Biochemist: How does a binder grip a surface where greasy side chains lie among charged groups and exposed backbone? Covering the oily parts pays, but burying a polar group without a partner costs. That is the problem at this site on 3-hydroxymyristoyl/3-hydroxydecanoyl-(acyl carrier protein) dehydratase from an unclassified Prevotella.

The target sequence, possibly one domain of the enzyme, is: MTYRGEDILRLIPQRAPFMMVDALEERDGNSAATTLGVERNNYFILPDGTMAESGIIEHIAQSCSALAGCQALEKQPAGPPVGIIGEVKNFVCHRRPRIGEQLHTVVTFDMTFGSVTLATGSCSVGDEPIAEVKLKIFMQ

The starting nanobody, numbered sequentially rather than by an antibody scheme, is: DVQLVESGGGLVQPGGSLRLSCAASESILGFGHMAWYRQGPGEQRELVAVIFFSGIIHYADSVKGRFTISRDNAKNMVYLLMSNLRPEDTAVYYCNRANMEPWGQGTQVTVSS

Predicted structure:
Amino acid sequence: MTYRGEDILRLIPQRAPFMMVDALEERDGNSAATTLGVERNNYFILPDGTMAESGIIEHIAQSCSALAGCQALEKQPAGPPVGIIGEVKNFVCHRRPRIGEQLHTVVTFDMTFGSVTLATGSCSVGDEPIAEVKLKIFMQ
Amino acid sequence: DVQLVESGGGLVQPGGSLRLSCAASESILGFGHMAWYRQGPGEQRELVAVIFFSGIIHYADSVKGRFTISRDNAKNMVYLLMSNLRPEDTAVYYCNRANMEPWGQGTQVTVSS
């Protein structure tokens, strides 16, 4: 099931104006594909019209929260969004995206040890790689 | 609903420092983010800083380098350390999970010139 617009609120605990995921487009096991439009009024936009690296990281972190939300809804269809706390372990940025571009992101939960999950995220604009990150996340 | 109570404001001279506190009535571990806002006399409420529980922080340009947001999950507290205060920092400061009702009473910061 695709989650767009208000449906994303079922997956993540963040709310406007701090939401950094527009939609979860598809989900496959421990992976999900998400999108985010880069808009002028976003808090992470730098004076040169690009999104700061910290915004890319937050987008990927919220994409992990959306995946966790999907998994939680499978167990409890009316349950609340899953809160996560993340720690960036590794981040590579090939370039910063610009106002008007659409981020396409894939996140994967690679391994889980109790309440700790190791996750990988990759972000692109069209076919162009933008960034990769590894996250250590803690879920409630 | 979560109740958020601001404290730590006061009267301070330019160049001074204050630490604001935001006490949450319940655990903040699942919030995803917390923010400080301020509203000066006759002005609209504006974002000052947000801490995302990923570890990412954003500051308004007007306070960058002078203010530090932090959190203590065990105490359900969010803080704003304000340094090198200026008269234009005079405002009521609020914490909020999202830009939405209900707002707390806030805490007044007055920087006298």
């Amino acid at each position: 099931m695709t989650y767009r617009g208000e449906d994303i609120l079922r997956l993540i605990p963040q709310r406007a104006p701090f939401m950094m995921v527009d939609a979860l487009e598809e989900r496959d096991g421990n992976s999900a594909a998400t999108t985010l439009g880069v808009e002028r009024n976003n808090y992470f936009i730098l004076p040169d019209g690009t999104m700061a690296e910290s915004g890319i990281i937050e987008h990927i972190a919220q994409s992990c929260s959306a995946l966790a939300g999907c998994q939680a809804l499978e167990k409890q269809p009316a349950g609340p969004p899953v809160g996560i706390i993340g720690e960036v372990k590794n981040f590579v940025c090939h370039r910063r995206p610009r106002i008007g571009e659409q981020l396409h992101t894939v996140v994967t939960f690679d391994m889980t040890f109790g309440s700790v999950t190791l996750a990988t995220g990759s972000c692109s604009v069209g076919d162009e790689p933008i960034a990769e990150v590894k996250l250590k996340i803690f879920m409630q | 609903d979560v109740q958020l109570v601001e404290s730590g404001g006061g009267l301070v001279q330019p160049g001074g420092s204050l630490r604001l506190s935001c006490a949450a009535s319940e655990s903040i571990l699942g919030f995803g983010h917390m923010a400080w806002y301020r509203q000066g006399p006759g002005e609209q409420r504006e974002l000052v800083a947000v801490i995302f529980f990923s570890g990412i922080i954003h500051y308004a340009d007007s306070v960058k380098g002078r203010f530090t947001i932090s959190r203590d999950n065990a105490k359900n507290m969010v803080y704003l350390l304000m340094s090198n205060l200026r008269p234009e920092d005079t405002a009521v400061y609020y914490c909020n999970r999202a830009n939405m009702e209900p707002w707390g009473q806030g805490t007044q910061v007055t920087v006298s010139s």

Structural biologist: Every structure and binding effect we discuss is computed, not measured. In the starting model, the nanobody's CDR2 loop lies against target F18, Y43, F44 and E58, while CDR1 and CDR3 reach the target loop running from P13 to F18.

Biochemist: The first candidate is H33L/I56W. In CDR1, H33 touches target Q14 and F18 and hydrogen-bonds to the backbone of target R15. In CDR2, I56 rests on target F44, S54 and I57. What happens?

Structural biologist: It is predicted to bind much more weakly. L33 keeps only target F18, W56 loses target I57, and the nanobody shifts, giving up hydrogen bonds to target R15, E58 and Y43. The contacts gained elsewhere apparently cannot compensate. The start remains the best design so far.

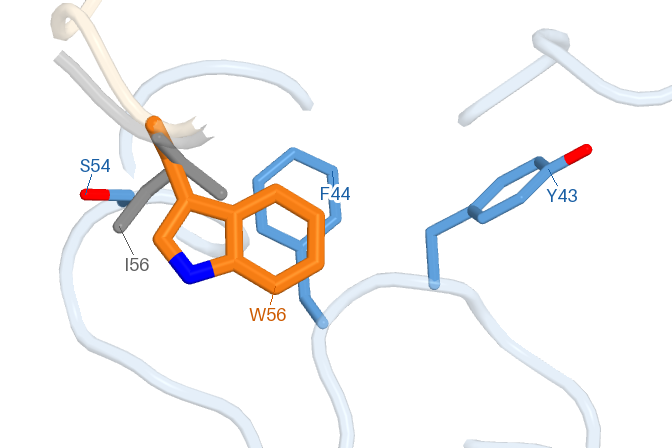
I56W near target Y43, F44 and S54, with the old binder laid onto the new pose; close-ups show old side chains gray, new ones orange and target residues blue. These views use one predicted model apiece and draw its polar contacts as dashes; the text follows the consensus of the predictions, so the two can differ.

Biochemist: What about L29D/H33Y/I56Y/H58T? Besides H33 and I56, this replaces L29 in CDR1, which grazes target Q140, and H58 in CDR2, which leans on target Y43 and hydrogen-bonds to its backbone.

Structural biologist: These are predicted to destabilize the complex greatly. No reliable pose emerges, so the new contacts are unknown. Disturbing three interface residues together may be too much.

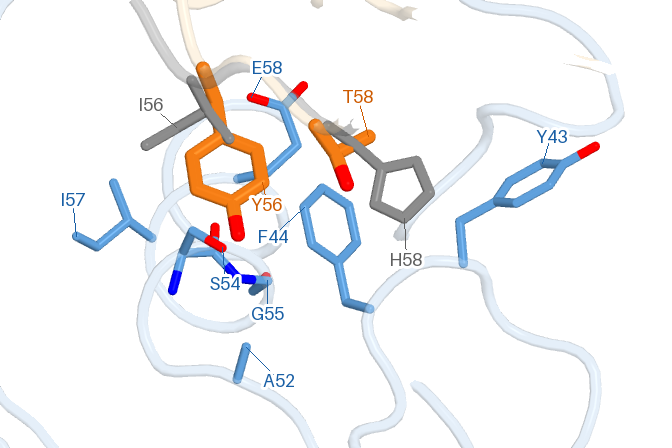
I56Y and H58T laid onto the earlier pose, near target Y43, F44, S54 and I57.

Biochemist: And F52W/R97W? F52 in CDR2 sits against target F18, F44 and E58, while R97 in CDR3 hydrogen-bonds to the backbone of target P13.

Structural biologist: Much weaker binding is predicted, with no trustworthy placement. Tryptophan might crowd the space at 52, or the loss of arginine's hydrogen bond might matter.

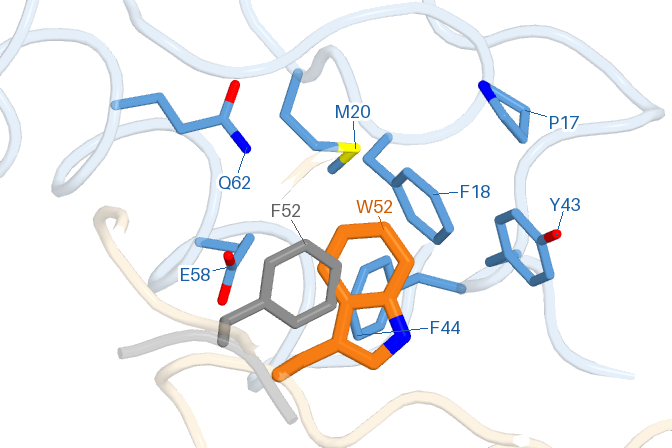
F52W with target F18, Y43, F44 and E58.

Biochemist: L29F/G30A/F52G/F53R changes F52 along with three residues that only brush the target: L29 at Q140, G30 in CDR1 at P13, and F53 in CDR2 at I84 and I85. How does it fare?

Structural biologist: It is predicted to bind far more weakly, and its pose is uncertain. Glycine removes a well-packed ring and arginine brings charge toward two isoleucines, so either could contribute.

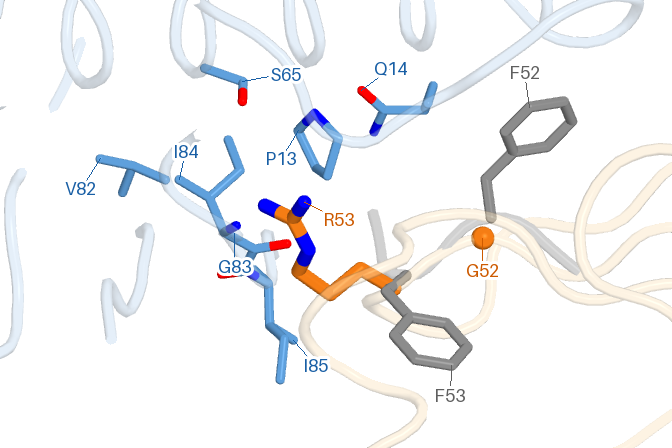
F52G and F53R laid onto the earlier pose, with target S65, G83, I84 and I85.

Biochemist: Take F31M/S54Y. F31 in CDR1 lightly meets target P13 and Q14, and the binder's S54 in CDR2 hydrogen-bonds to target E58.

Structural biologist: The pair is predicted to destabilize the complex severely, leaving no dependable pose. Tyrosine has a hydroxyl too, but probably holds it too far out to reproduce serine's bond. The methionine's share is unknown.

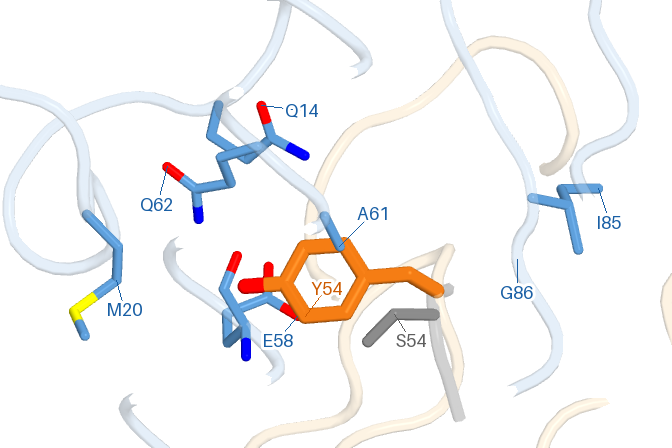
S54Y laid onto the earlier pose, near target E58, A61 and Q62.

Biochemist: What of G30M/I56L? G30 skims target P13, and I56 covers target F44, S54 and I57.

Structural biologist: This candidate is also predicted to bind much more weakly, without a settled pose. Replacing glycine may restrict the loop, and leucine branches differently from isoleucine, but no contacts are available to decide between those explanations.

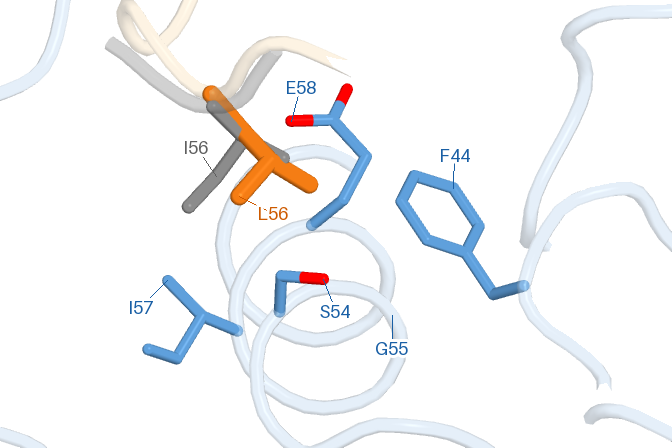
I56L laid onto the earlier pose, beside target F44, S54 and I57.

Biochemist: In F53L/A98R, both old residues make only slight contact: F53 with target I84 and I85, and A98 in CDR3 with target R15 and A16. What follows?

Structural biologist: Predicted binding is about unchanged, so we keep the start. L53 nestles against target A61, Q62 and I85, its backbone hydrogen-bonding to target E58, and F31 gains contacts. However, R98 puts positive charge beside target R15, and the hydrogen bonds from H33 and H58 disappear. Gains and losses plausibly cancel.

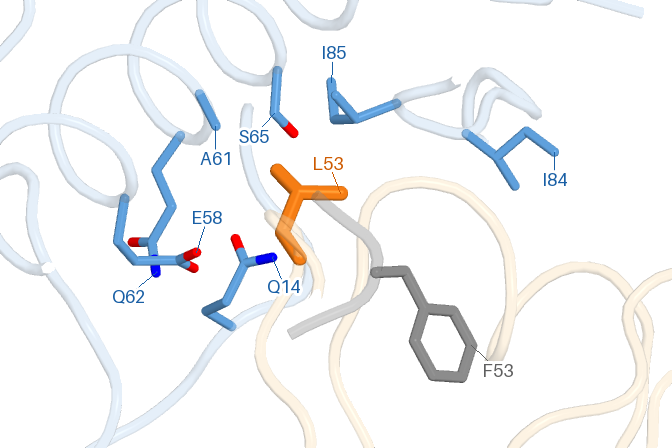
F53L with target E58, A61, Q62 and I85.

Biochemist: How about L29A/F52L? L29 is just within reach of target Q140, and F52 lies on target F18, F44 and E58.

Structural biologist: The complex is predicted to be greatly destabilized, and the nanobody cannot be placed reliably. Leucine preserves greasiness but not a flat aromatic face, which may matter beside the target's rings. Shortening L29 could also contribute.

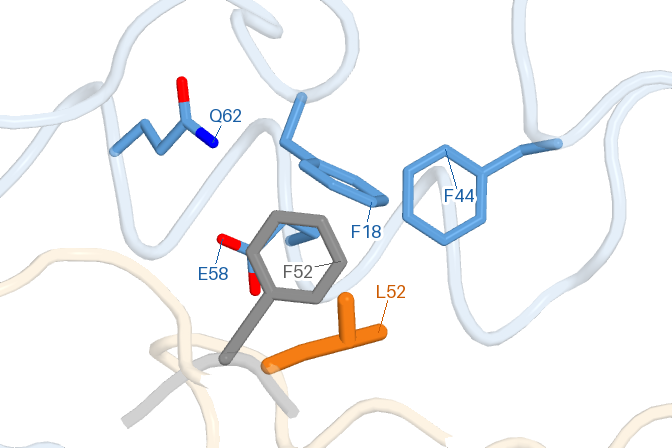
F52L with target F18, F44 and E58.

Biochemist: Consider F31M/H33S. F31 grazes target P13 and Q14, while H33 contacts target Q14, F18 and the R15 backbone.

Structural biologist: It is predicted to bind far more weakly, again with an unresolved pose. Two rings leave CDR1 together, and this candidate cannot tell us which is missed.

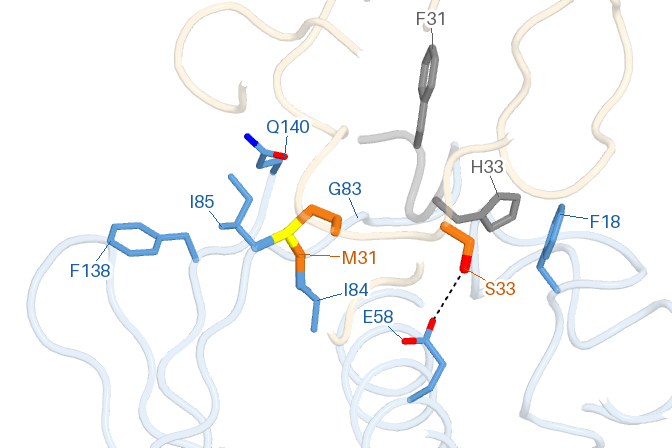
H33S and F31M with target F18, E58, G83 and I85.

Biochemist: And F31V/H33Y, at those same positions facing the target's P13 loop?

Structural biologist: The prediction is much weaker binding, with no credible pose. A ring at 33 does not save this pair. Every candidate so far that replaces F31 fares poorly, hinting at a role beyond its light contacts, though it never changes alone.

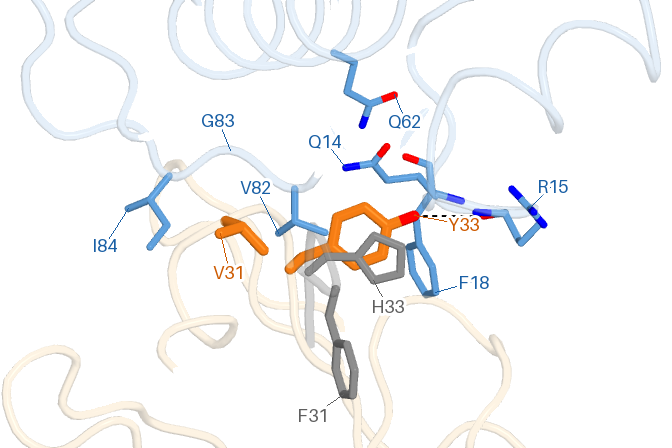
H33Y and F31V with target Q14, R15, F18 and G83.

Biochemist: What does V50R/F53I do? V50 in CDR2 presses on target F18, and F53 brushes target I84 and I85.

Structural biologist: It is predicted to destabilize the complex sharply, and the pose is undetermined. I suspect the arginine, which puts a long, charged side chain into a small hydrophobic contact, but its effect is not isolated.

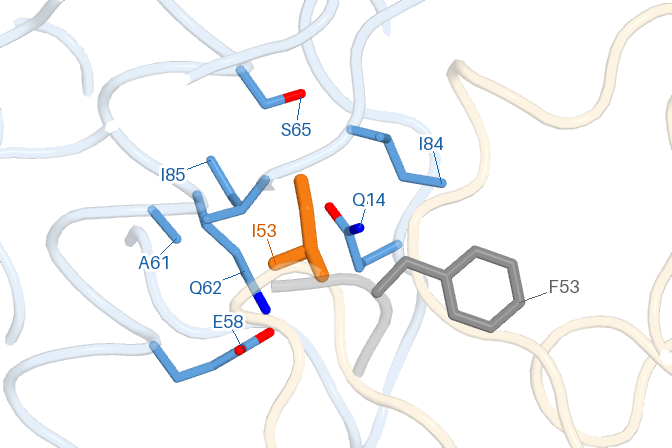
F53I with target E58, A61, Q62 and I85.

Biochemist: Then F52R/H58W? F52 meets target F18, F44 and E58, and H58 holds target Y43 by packing and a hydrogen bond.

Structural biologist: Far weaker binding is predicted, with no convincing pose. Arginine could in principle pair with target E58, but both replacements probably disrupt the fit against the aromatic patch. The start is still the best design so far.

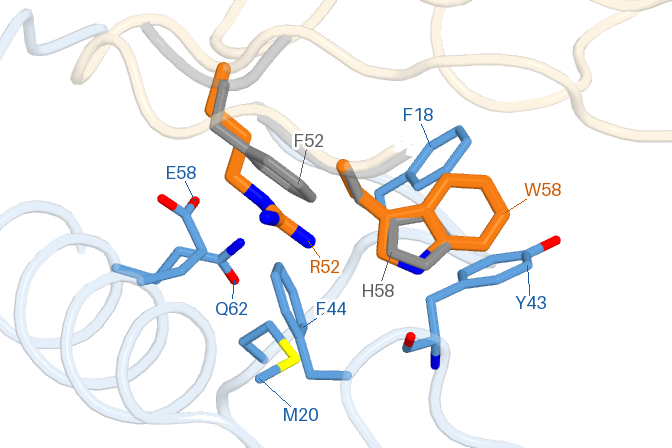
F52R and H58W laid onto the earlier pose, near target F18, Y43, F44 and E58.

Biochemist: Now H33S/V50I/F53I/H58D. H33 engages target Q14, R15 and F18, V50 touches target F18, F53 skims target I84 and I85, and H58 bonds to the backbone of target Y43. What is the result?

Structural biologist: It is predicted to bind more tightly and becomes the best design so far. The pose shifts. I50 keeps target F18, D58 packs against and hydrogen-bonds to target Y43, and I53 meets target A61 and Q62 while its backbone bonds to target E58. S33 makes little contact and R97 loses its bond, but F31 gains target G83 and M139, and F52 gains target Y43.

Smaller side chains may let the loops settle better, though no single replacement earns the credit. H33S and F53I both appear in earlier losing candidates, so their partners evidently matter.

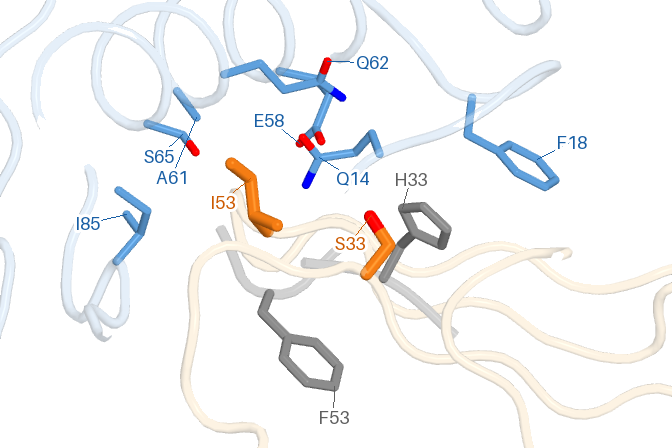
F53I and H33S with target Q14, F18, E58, A61 and Q62.

Biochemist: On that new background, what about L29H/G32T in CDR1? L29 now grazes target G83 and I84, and G32 grazes target P13 and Q14.

Structural biologist: The pair is predicted to stabilize the complex, and both replacements carry forward. H29 rests on target I84 and Q140, T32 has no persistent target contact, and F31 loses target M139. The added packing may help, or threonine may steady the loop; the contacts alone do not settle it.

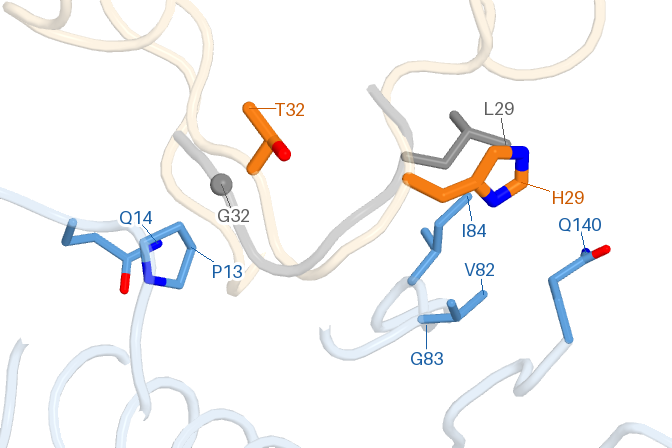
L29H and G32T with target P13, Q14, I84 and Q140.

Biochemist: What happens with F52L/I53Y? F52 now spans target F18, Y43, F44 and E58. I53 fits against target A61, Q62 and I85, with its backbone bond to target E58.

Structural biologist: This is predicted to bind much more weakly, so it is dropped. L52 loses target F18 and Y43, and D58 stops packing against target Y43. Y53 keeps its predecessor's contacts and adds target S65, although F31 loses target I85. The thinner coverage of the aromatic patch seems the likelier cause, consistent with every other replacement of F52.

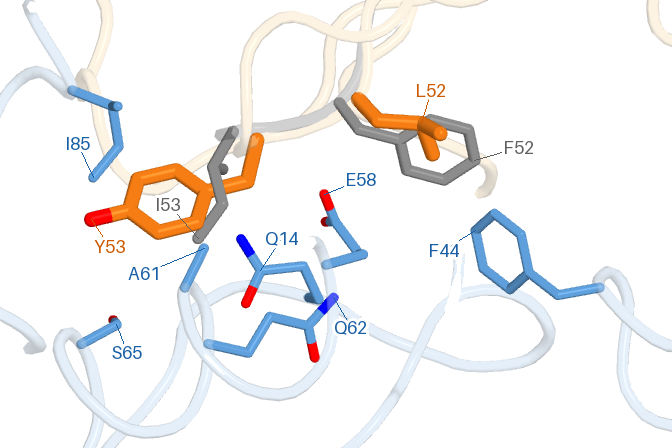
I53Y and F52L with target F44, E58, A61, Q62 and S65.

Biochemist: And F31Q/I53V? F31 now lies among target S65, A68, P81, G83, I85 and I137, with backbone hydrogen bonds involving target Q14 and G83. I53 contacts target E58, A61, Q62 and I85.

Structural biologist: These are predicted to destabilize the complex greatly, and neither is kept. Q31 makes only glancing contacts, V53 retains just target A61, and H29 leaves target I84. A polar amide probably suits that largely nonpolar pocket poorly, and valine seems too short for the neighboring space.

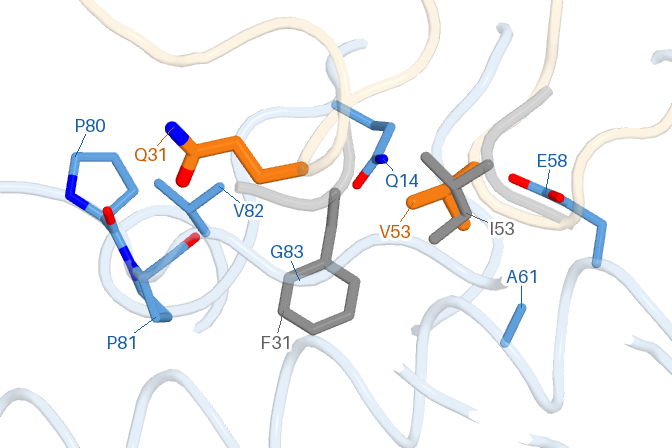
F31Q and I53V with target Q14, A61, P81 and G83.

Biochemist: How does H29L/M100Q fare? H29 lies against target I84 and Q140, and M100 in CDR3 against target P13 and R15.

Structural biologist: It is predicted to bind more tightly, and both replacements stay. L29 keeps target I84 and forms a backbone-to-backbone hydrogen bond with target G83. Q100 keeps target R15 and hydrogen-bonds to the backbone of target P13, plausibly using an amide that methionine lacks. Since leucine returns, histidine at 29 is evidently dispensable.

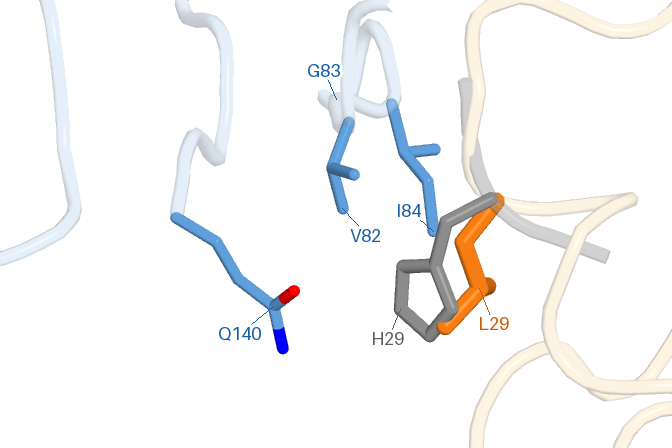
H29L with target V82, G83, I84 and Q140.

Biochemist: Which design is best overall?

Structural biologist: That last candidate, which carries G32T/H33S/V50I/F53I/H58D/M100Q relative to the start. It is predicted to bind far more tightly than the starting nanobody, with a confidently modelled interface.

Its sequence is: DVQLVESGGGLVQPGGSLRLSCAASESILGFTSMAWYRQGPGEQRELVAIIFISGIIDYADSVKGRFTISRDNAKNMVYLLMSNLRPEDTAVYYCNRANQEPWGQGTQVTVSS

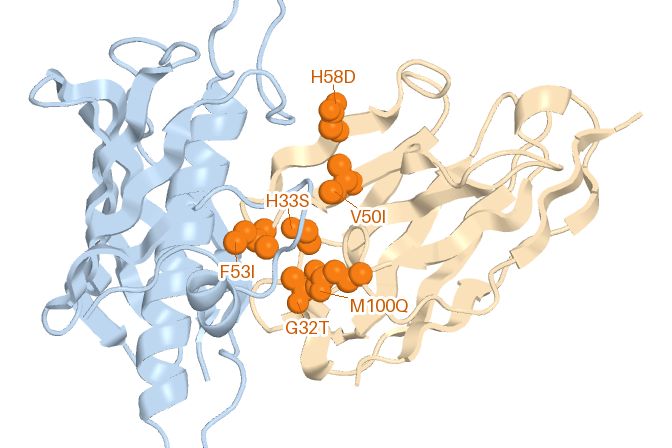
The whole final complex, with the target pale blue, the binder pale orange and side chains that differ from the start as orange spheres.

Biochemist: So what does this target want from a binder?

Structural biologist: The predictions favor two phenylalanine anchors. Binder F31 fills the pocket around target A68, P81, I85, I137 and M139. Binder F52 covers target F18, Y43 and F44, flanked by the aliphatic L47 and I50. Medium-sized aliphatic side chains suit position 53, against target A61, Q62 and I85, and position 29, against target I84.

Around these anchors, the models favor well-placed polar partners: binder S54 for target E58, D58 for target Y43, and N99 and Q100 for the backbone of target A16 and P13. A small serine is accommodated at 33.

They argue against replacing either phenylalanine or I56, adding bulk at binder position 54, pushing arginine into the hydrophobic contacts, or placing positive charge beside target R15. Because every candidate combines replacements, these preferences are inferences from groups of changes.